# Shaping a minibinder against a Holdemanella TetR/AcrR regulator

The surface this binder covered was mostly helical: a hydrophobic groove rich in phenylalanine, leucine and methionine, with an acidic patch to one side and basic residues along its rim. It belonged to a TetR/AcrR family transcriptional regulator from Holdemanella, and the sequence used may represent just one domain.

Target sequence: MNKKANEQYKSNERVILDVFTRLLEEKDLRKITVKEICENAHINRSTFYNHFEDVYGVLEKMWIIHEENMKYIFRQAHSSSKKENLRMILEYIQDNELFYRVSFHSPIFNRMSAGFEILFKQHEINSSSLKNRYQIEFIKQGMLSTIAYWLDMDCNLSVDDLLDVIDTFYSLK

Starting binder, 78 residues: SRDEAEEILDSYEELREKAAKSLGVSREERRDAYAKFLDDDDDDDDISEADARLILILFPAGVLLLIVFDYIFNNLFF

Backbone model:
């Protein structure tokens, strides 16, 4: 496969995923069709089927790609600066704002939160003071809500400005 | 630290692998689960542990994001 053909294949996959993410933000998964994706991506059905078996295949790939990317970003976020680590995460979120806007809205957000709590918090019997746990909860919910609001506003603050807002409350170093 | 991030990711991958192994769901069952969990009308106050494992398989990027934020937020105070 020559370099140009490989680039076109990867470009078509990316376009399909982007179109799908936009459609998922607008309507129920069950109403999204292969025909609609192809029309919006300006491809024929054979091009779609070279990449995916059906709409659910696109959905699965979308979540897997973002999982792989988040693992990579998290591995890079080992700077001694907490502000720089958070900057890297927020820059990735902004670069993928459609996916994260979809992710931060019910019902998807509620499902992810419930899964996280059951699987990763069920062993949360710790020696942290009760007061510290309240502080952590306040900050966690404040940050999540602020990020959700930022996404709803089409990321109308730069990452630097959002970090300045966060720094007001946390003294990020 | 890098070591802490790798430990968290190892724990995540181990739990994701255990969830996939324990459930053994077919592709058709995963499709039905997506439709169920994306349905805005469902009440999710009573998410079972089996449902939570399925959520980890279906929405891995989202669960991972929450893990990453939980890590970062805990380090912001100390």
């Amino acid at each position: 496969m020559n370099k140009k053909a490989n680039e076109q294949y990867k470009s078509n996959e990316r376009v399909i995923l982007d179109v799908f993410t936009r459609l998922l933000e607008e309507k129920d998964l069950r109403k999204i069709t292969v025909k609609e994706i192809c029309e919006n991506a300006h491809i024929n059905r054979s091009t779609f089927y070279n990449h995916f078996e059906d709409v659910y295949g696109v959905l699965e790939k979308m979540w897997i790609i973002h999982e792989e990317n988040m693992k990579y970003i998290f591995r890079q976020a080992h700077s001694s600066s907490k502000k720089e680590n958070l900057r890297m995460i927020l820059e990735y979120i902004q670069d993928n704002e459609l996916f994260y806007r979809v992710s931060f809205h019910s019902p998807i957000f509620n499902r992810m939160s419930a899964g996280f709590e059951i699987l990763f918090k069920q062993h949360e019997i710790n020696s942290s003071s009760l007061k510290n746990r309240y502080q952590i909860e306040f900050i966690k919910q404040g940050m999540l809500s602020t990020i959700a609001y930022w996404l709803d506003m089409d990321c109308n603050l730069s990452v630097d400005d959002l970090l300045d807002v966060i720094d007001t409350f946390y003294s990020l170093k | 630290s890098r070591d802490e991030a790798e430990e968290i990711l190892d724990s995540y991958e181990e739990l994701r692998e255990k969830a996939a192994k324990s459930l053994g769901v077919s592709r058709e069952e995963r499709r039905d689960a997506y439709a169920k969990f994306l349905d805005d009308d469902d009440d999710d106050d009573d998410i079972s542990e089996a449902d939570a494992r399925l959520i980890l398989i279906l929405f891995p990027a989202g669960v991972l994001l929450l893990i990453v934020f939980d890590y970062i937020f805990n380090n912001l105070f100390f």

All structures and outcomes here were computed, with each change judged from a predicted interface and nothing measured. The binder's fourth helix lay in the groove, its first and third ran alongside, and its second covered the acidic patch. Each round made several substitutions in the baseline, the best design up to that point.

## The groove and its charged borders

Round 1 introduced R2Q, I55M and L64K, which were predicted to impair binding. The binder's Leu64 had rested against the target's Glu67, Met70 and Lys71, but lysine kept only Glu67. Met55 traded the target's Arg111 for Gly115, Gln2 only grazed His78, and the binder shifted. A charge probably suited the partly hydrophobic site at position 64 poorly.

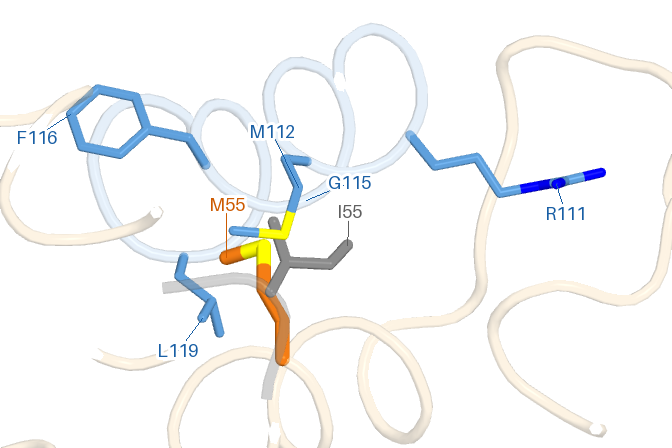
I55M beside the target's Arg111, Met112 and Gly115, with the old side chain gray, the new one orange and target residues blue. Here and below, any dashes link polar atoms that lie close in one sampled model; the text goes by what most predictions agree on, which may be fewer bonds.

With R27K, D44E and D70H in round 2, the modelled binder plausibly bound worse. Its Arg27 had formed salt bridges with the target's Glu53, Asp54 and Glu60, whereas lysine reached only Glu53. His70 stayed against the target's Phe116 but lost aspartate's salt bridge to Lys121, and position 44 remained peripheral. Weaker charge pairing was a reasonable explanation.

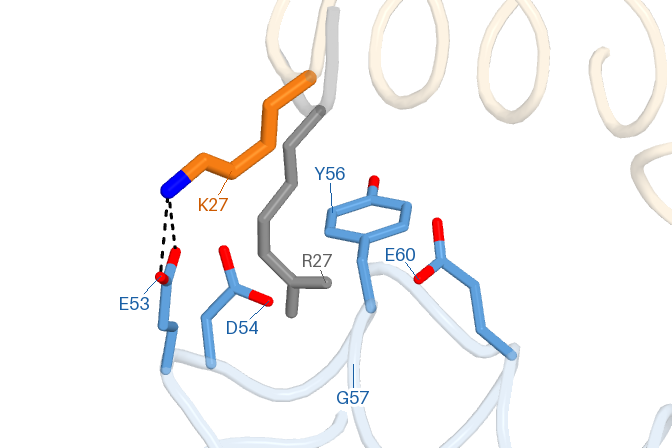
R27K near the target's Glu53, Asp54 and Glu60.

Round 3 brought A5I, L15E and D51E, which likely favored complex formation, according to the prediction. The binder's Ala5 had touched only the target's Phe74, while the larger isoleucine also reached Arg75 and His78. Glu15 kept leucine's contact with the target's Phe120, and position 51 still had no stable partner. Fuller packing at position 5 may have helped, though it was not tested alone. This design became the baseline.

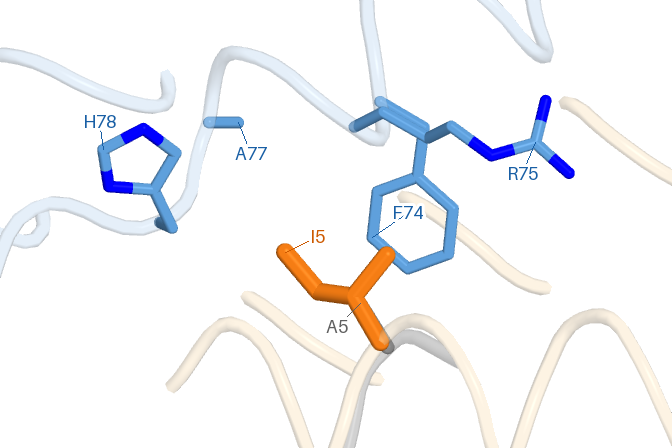
A5I with the target's Phe74, Arg75 and His78.

## The flanking helices

In round 4, our calculations indicated that Y12W, E15R, F37L and L56Y strongly disfavored complex formation. The binder's Trp12 retained tyrosine's hydrogen bond to the target's Glu67 but lost Lys71, and Arg15 left Phe120. Leu37 met the target's Ile108 and made a backbone hydrogen bond to Arg111, while Tyr56 stayed on Leu119. Looser packing along the first helix may have contributed.

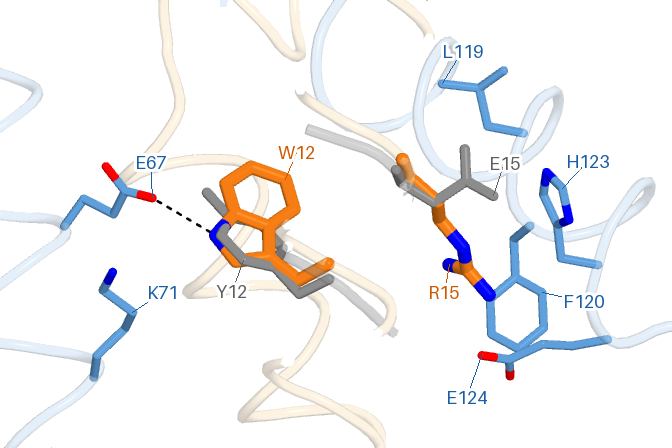
Y12W and E15R near the target's Glu67, Lys71, Phe120 and His123.

Round 5's variant, with R27L, F37Y, I55L and F73K, seemingly had much lower predicted affinity than the baseline. The binder's Phe73 had nestled among the target's Leu86, Met143 and Leu172, a greasy environment unsuited to a charge, and lysine found no lasting partner. Leu27 gave up arginine's salt bridges, Leu55 lost the target's Met112, and Tyr37 added Ile108. The binder also moved on the target.

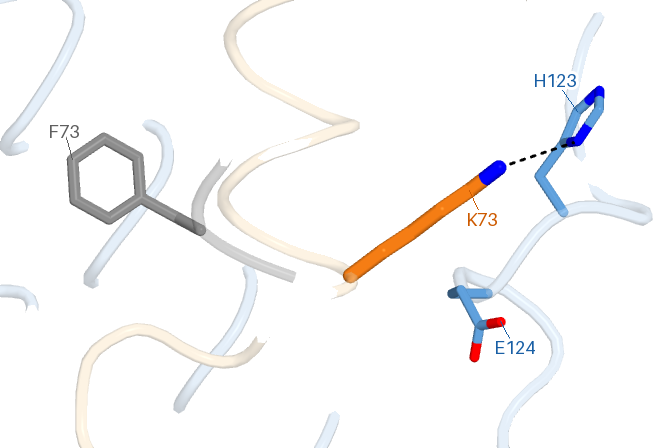
F73K near the target's His123 and Glu124, with the old binder laid onto the new pose.

Introducing L9R, E15R and L66V in round 6 was predicted to impair binding severely. The model could not place this binder reliably, so its new contacts were unknown. Previously, its Leu9 had leaned on the target's Phe74 and Arg75, Glu15 on Phe120, and Leu66 on Phe109, Met112, Ser113, Phe116 and Leu144. Arginine beside the target's Arg75 might have been repelled, and valine might have underfilled the pocket.

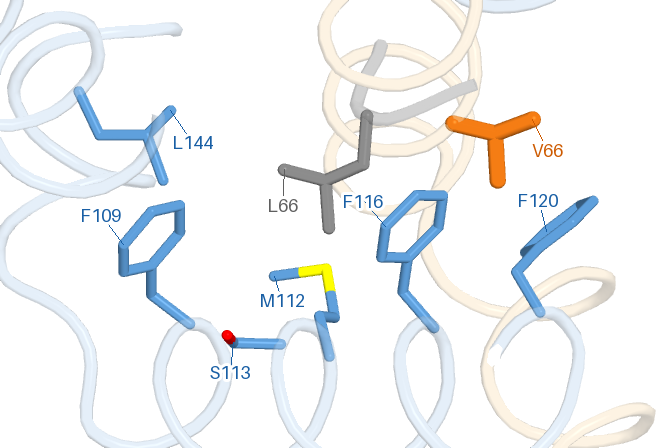
L66V at the site lined by the target's Phe109, Met112, Phe116 and Leu144.

## The fourth helix and the acidic patch

Carrying R2I, F59L, F69M and N74I in round 7, the modelled binder plausibly bound about the same. Its Met69 kept the target's Ile89 but lost phenylalanine's contacts with Leu86, Leu144 and Ile147. Leu59 retained only the target's Trp63, and Ile2 touched His78 without a hydrogen bond. Ile74 newly reached the target's Ile136, perhaps offsetting these losses. The baseline stayed.

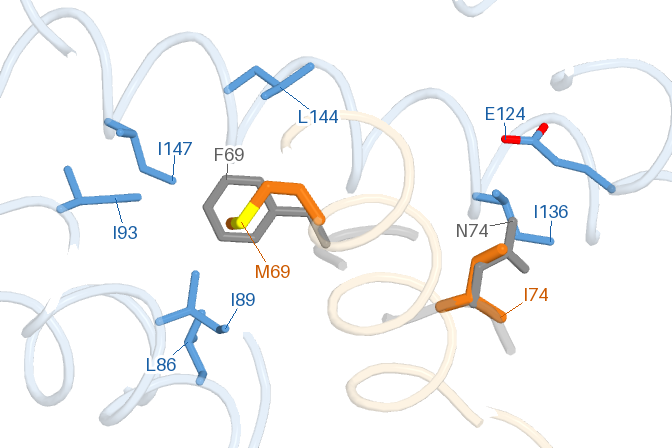
F69M and N74I among the target's Leu86, Ile89, Ile136, Leu144 and Ile147.

Round 8's R2Q, R31Y, L56Q and F73S likely disfavored complex formation, by a wide computed margin. The binder's Ser73 touched only the target's Lys140, abandoning phenylalanine's hydrophobic partners. Tyr31 lay against the target's Leu29 and Tyr56 but lacked arginine's salt bridge to Asp54. Gln2 and Gln56 preserved the earlier contacts, making positions 73 and 31 the likelier causes.

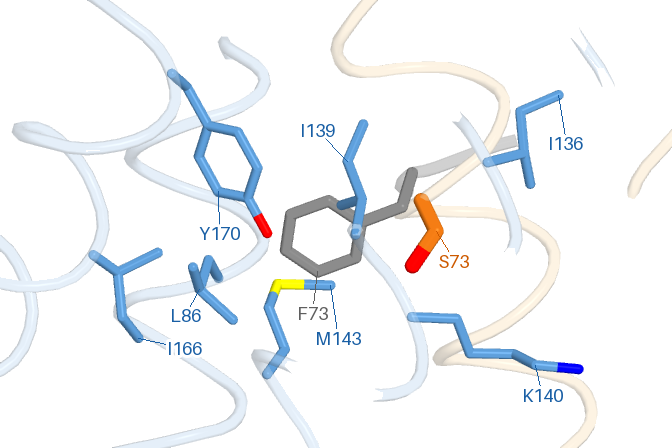
F73S near the target's Leu86, Lys140 and Met143.

For round 9, our calculations indicated that L9I, R30D and D40L strongly disfavored the complex. The binder's Ile9 still met the target's Phe74 and Arg75, and position 40 remained marginal. The clearer change was at binder position 30, where a salt bridge to the target's Glu60 vanished and a negative charge now sat near the acidic patch. The binder's Arg27 also lost its pairing with Asp54.

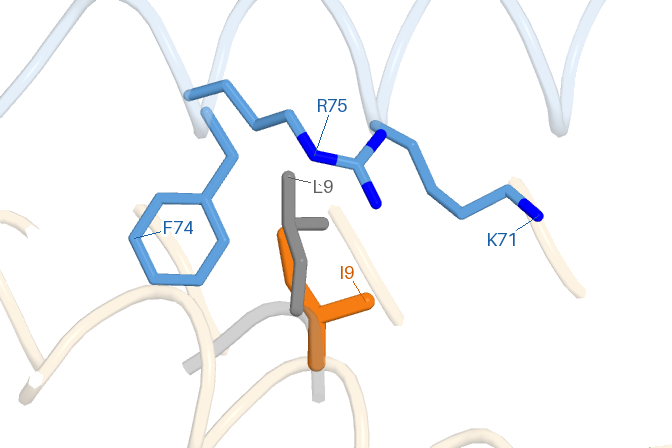
L9I beside the target's Lys71, Phe74 and Arg75.

With R27Y, V63I, L64R and I67V, round 10's variant seemingly had lower predicted affinity. The binder's Arg64 gained a salt bridge to the target's Glu67, but lost Met70 and sat near the like-charged Lys71. Ile63 and Val67 both left the target's Phe120, and in the shifted complex Tyr27 had no consistent partner. As in round 1, a charge at position 64 seemed a poor exchange for hydrophobic packing.

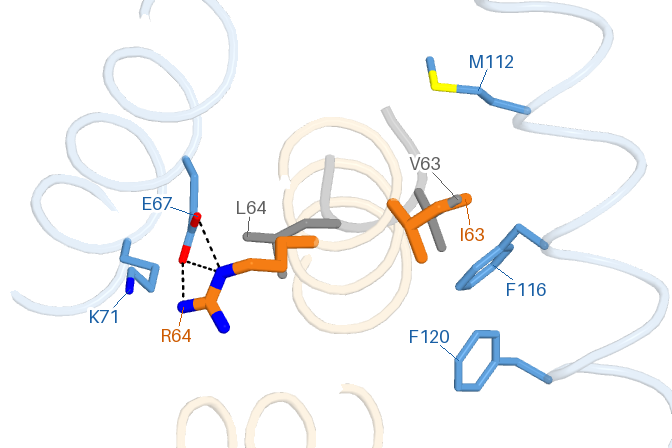
L64R and V63I near the target's Glu67, Lys71, Met112 and Phe116, with the old binder laid onto the new pose.

Introduced in round 11, Y34R, F37Y and R53V were predicted to impair binding sharply. The binder's Tyr34 had spread across the target's Tyr56, Leu59 and Glu60, whereas arginine offered only a salt bridge to Glu60. Tyr37 lost phenylalanine's contact with the target's Arg111, and position 53 still merely brushed Leu119. Even beside acidic residues, an aromatic ring may have been worth more than another charge.

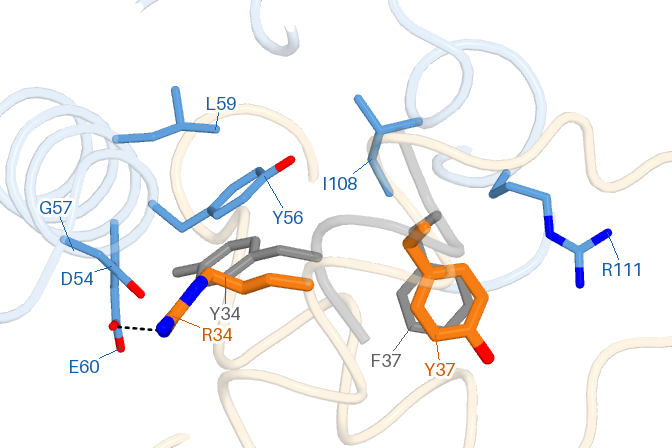
Y34R and F37Y with the target's Tyr56, Leu59, Glu60 and Arg111.

## Hydrophobic pockets and their neighbors

With L56I, L66P and L76M in round 12, the modelled binder plausibly bound worse. Its Pro66 kept only the target's Phe116 from the pocket leucine had filled, and proline also tends to disrupt helices. Ile56 added the target's Phe120, and Met76 reached Lys82 and Leu172, but these gains apparently did not compensate.

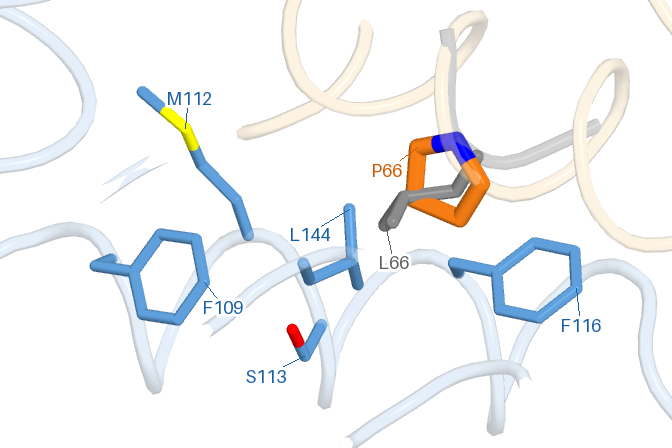
L66P with the target's Phe109, Met112, Ser113, Phe116 and Leu144.

Round 13's R2Q, L66F, F73V and F78L likely left complex formation about unchanged in the model. The binder's Phe66 met the same pocket residues as leucine, while Val73 exchanged phenylalanine's partners for the target's Ile139 and Lys140. Gln2 lost the hydrogen bond to the target's His78, and Leu78 made no stable contact. Position 73 thus seemed able to take a smaller nonpolar residue. These substitutions were not kept.

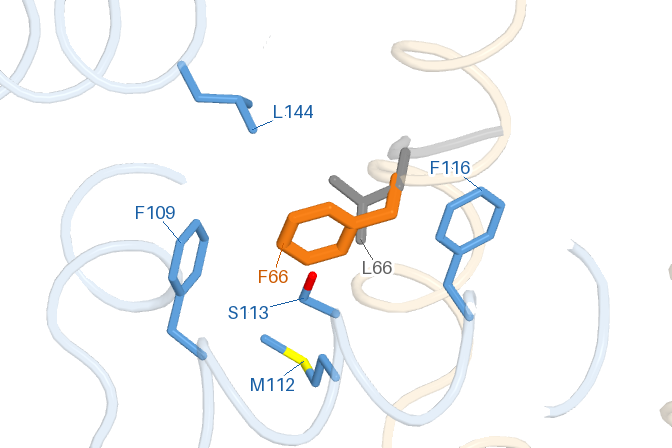
L66F among the target's Phe109, Met112, Phe116 and Leu144.

In round 14, our calculations indicated that E13Q, E15D and R31Y strongly disfavored complex formation. The binder's Gln13 escaped a like charge, the target's Glu67, but lost the salt bridge to Lys71. Asp15 moved from the target's Phe120 to Leu119 and a hydrogen bond with His123. Tyr31 again forfeited the pairing with the target's Asp54, so lost salt bridges were a plausible cause.

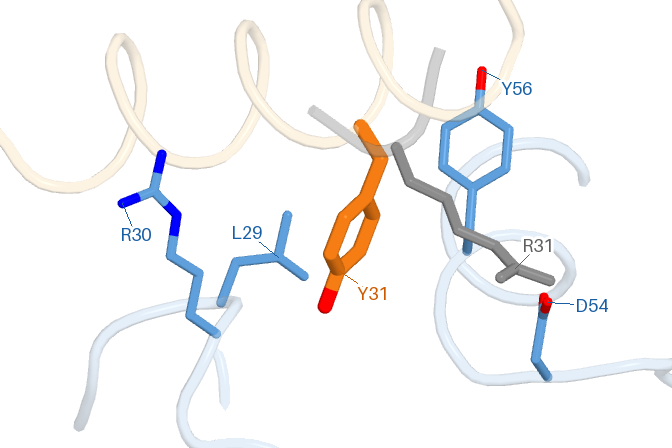
R31Y near the target's Leu29, Asp54 and Tyr56.

Round 15's variant, with L56M, I67L, Y71M and N74G, seemingly had far lower predicted affinity. The contacts did not readily explain this. The binder's Leu67 still met the target's Phe116 and Phe120, Met71 still met Phe74, and Met56 added Phe120. Glycine at binder position 74 may have destabilized the helix, or methionine may have been a poor replacement for the ring at 71.

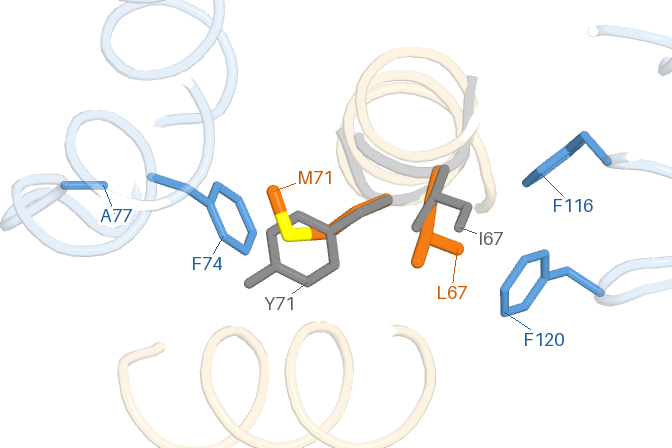
I67L and Y71M with the target's Phe74, Phe116 and Phe120.

When introduced in round 16, P60L, L64S and L65M were predicted to impair binding severely, and no trustworthy arrangement of the complex emerged. In the baseline, the binder's Pro60 had touched the target's Trp63 and Glu67, Leu64 had covered Met70, and Leu65 had reached Met70, Tyr100 and Phe104. Altering this cluster, especially with a small polar serine, may have unseated the fourth helix.

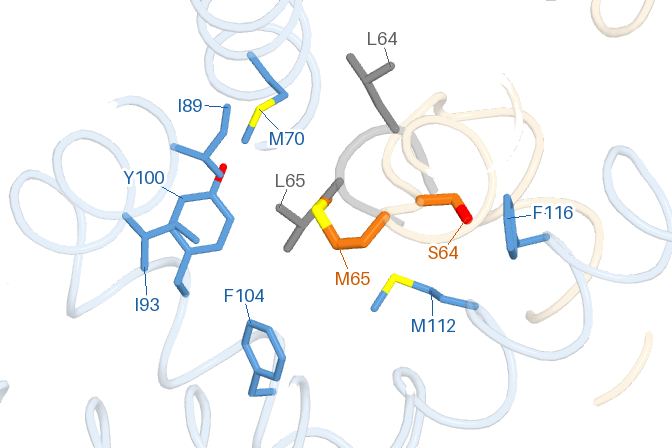
L65M and L64S near the target's Met70, Tyr100 and Phe104, with the variant laid onto the earlier design's pose.

With V25L, R27Y, L66F and Y71F in round 17, the modelled binder plausibly bound better. Its Tyr27 replaced arginine's salt bridges by lying against the target's Glu53, Asp54 and Gly57, with hydrogen bonds to Asp54 and the Gly57 backbone. Phe66 occupied leucine's pocket, Phe71 stayed on the target's Phe74, and Leu25 had no stable partner. R27Y had appeared in a worse variant and L66F in a neutral one, so any benefit probably depended on context. All four substitutions were kept.

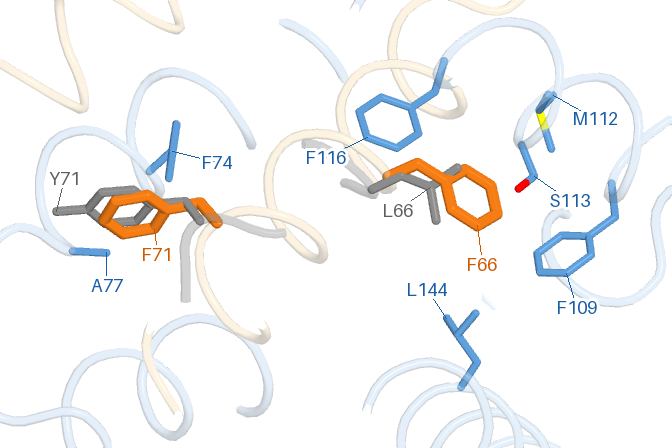
L66F and Y71F with the target's Phe74, Phe109, Met112, Phe116 and Leu144.

## What the target wants from a binder

The best design came from round 17 and combined A5I, L15E, V25L, R27Y, D51E, L66F and Y71F. Its interface was confidently modelled, and it was predicted to bind better than the start.

Final binder: SRDEIEEILDSYEEEREKAAKSLGLSYEERRDAYAKFLDDDDDDDDISEAEARLILILFPAGVLLFIVFDFIFNNLFF

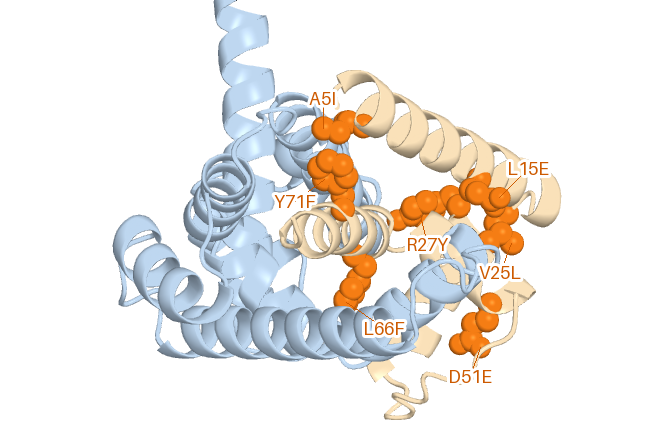
The final complex, with the target pale blue, the binder pale orange and side chains that differ from the start as orange spheres.

Because substitutions always came in groups, preferences at single positions remained inferences. The predictions favored a hydrophobic fourth helix, with leucine at binder position 64 against the target's Met70, leucine at 65 against Tyr100 and Phe104, and leucine or phenylalanine at 66 in the pocket around Phe116. They also favored nonpolar residues at binder positions 69 and 73 and an aromatic ring at 71.

On the first helix, they favored Ile5 and Leu9 over the target's Phe74, Tyr12 against Glu67, Glu13 opposite Lys71 and Glu15 by Phe120. On the second, they favored Arg30 and Arg31 facing the target's Glu60 and Asp54, along with Tyr34 and Phe37. Binder position 27 suited arginine, or a tyrosine seated to make hydrogen bonds.

The predictions argued against charged or polar residues at binder positions 64 and 73, valine or proline at 66, and a negative charge at 30. New salt bridges generally did not pay when they came at the cost of hydrophobic packing.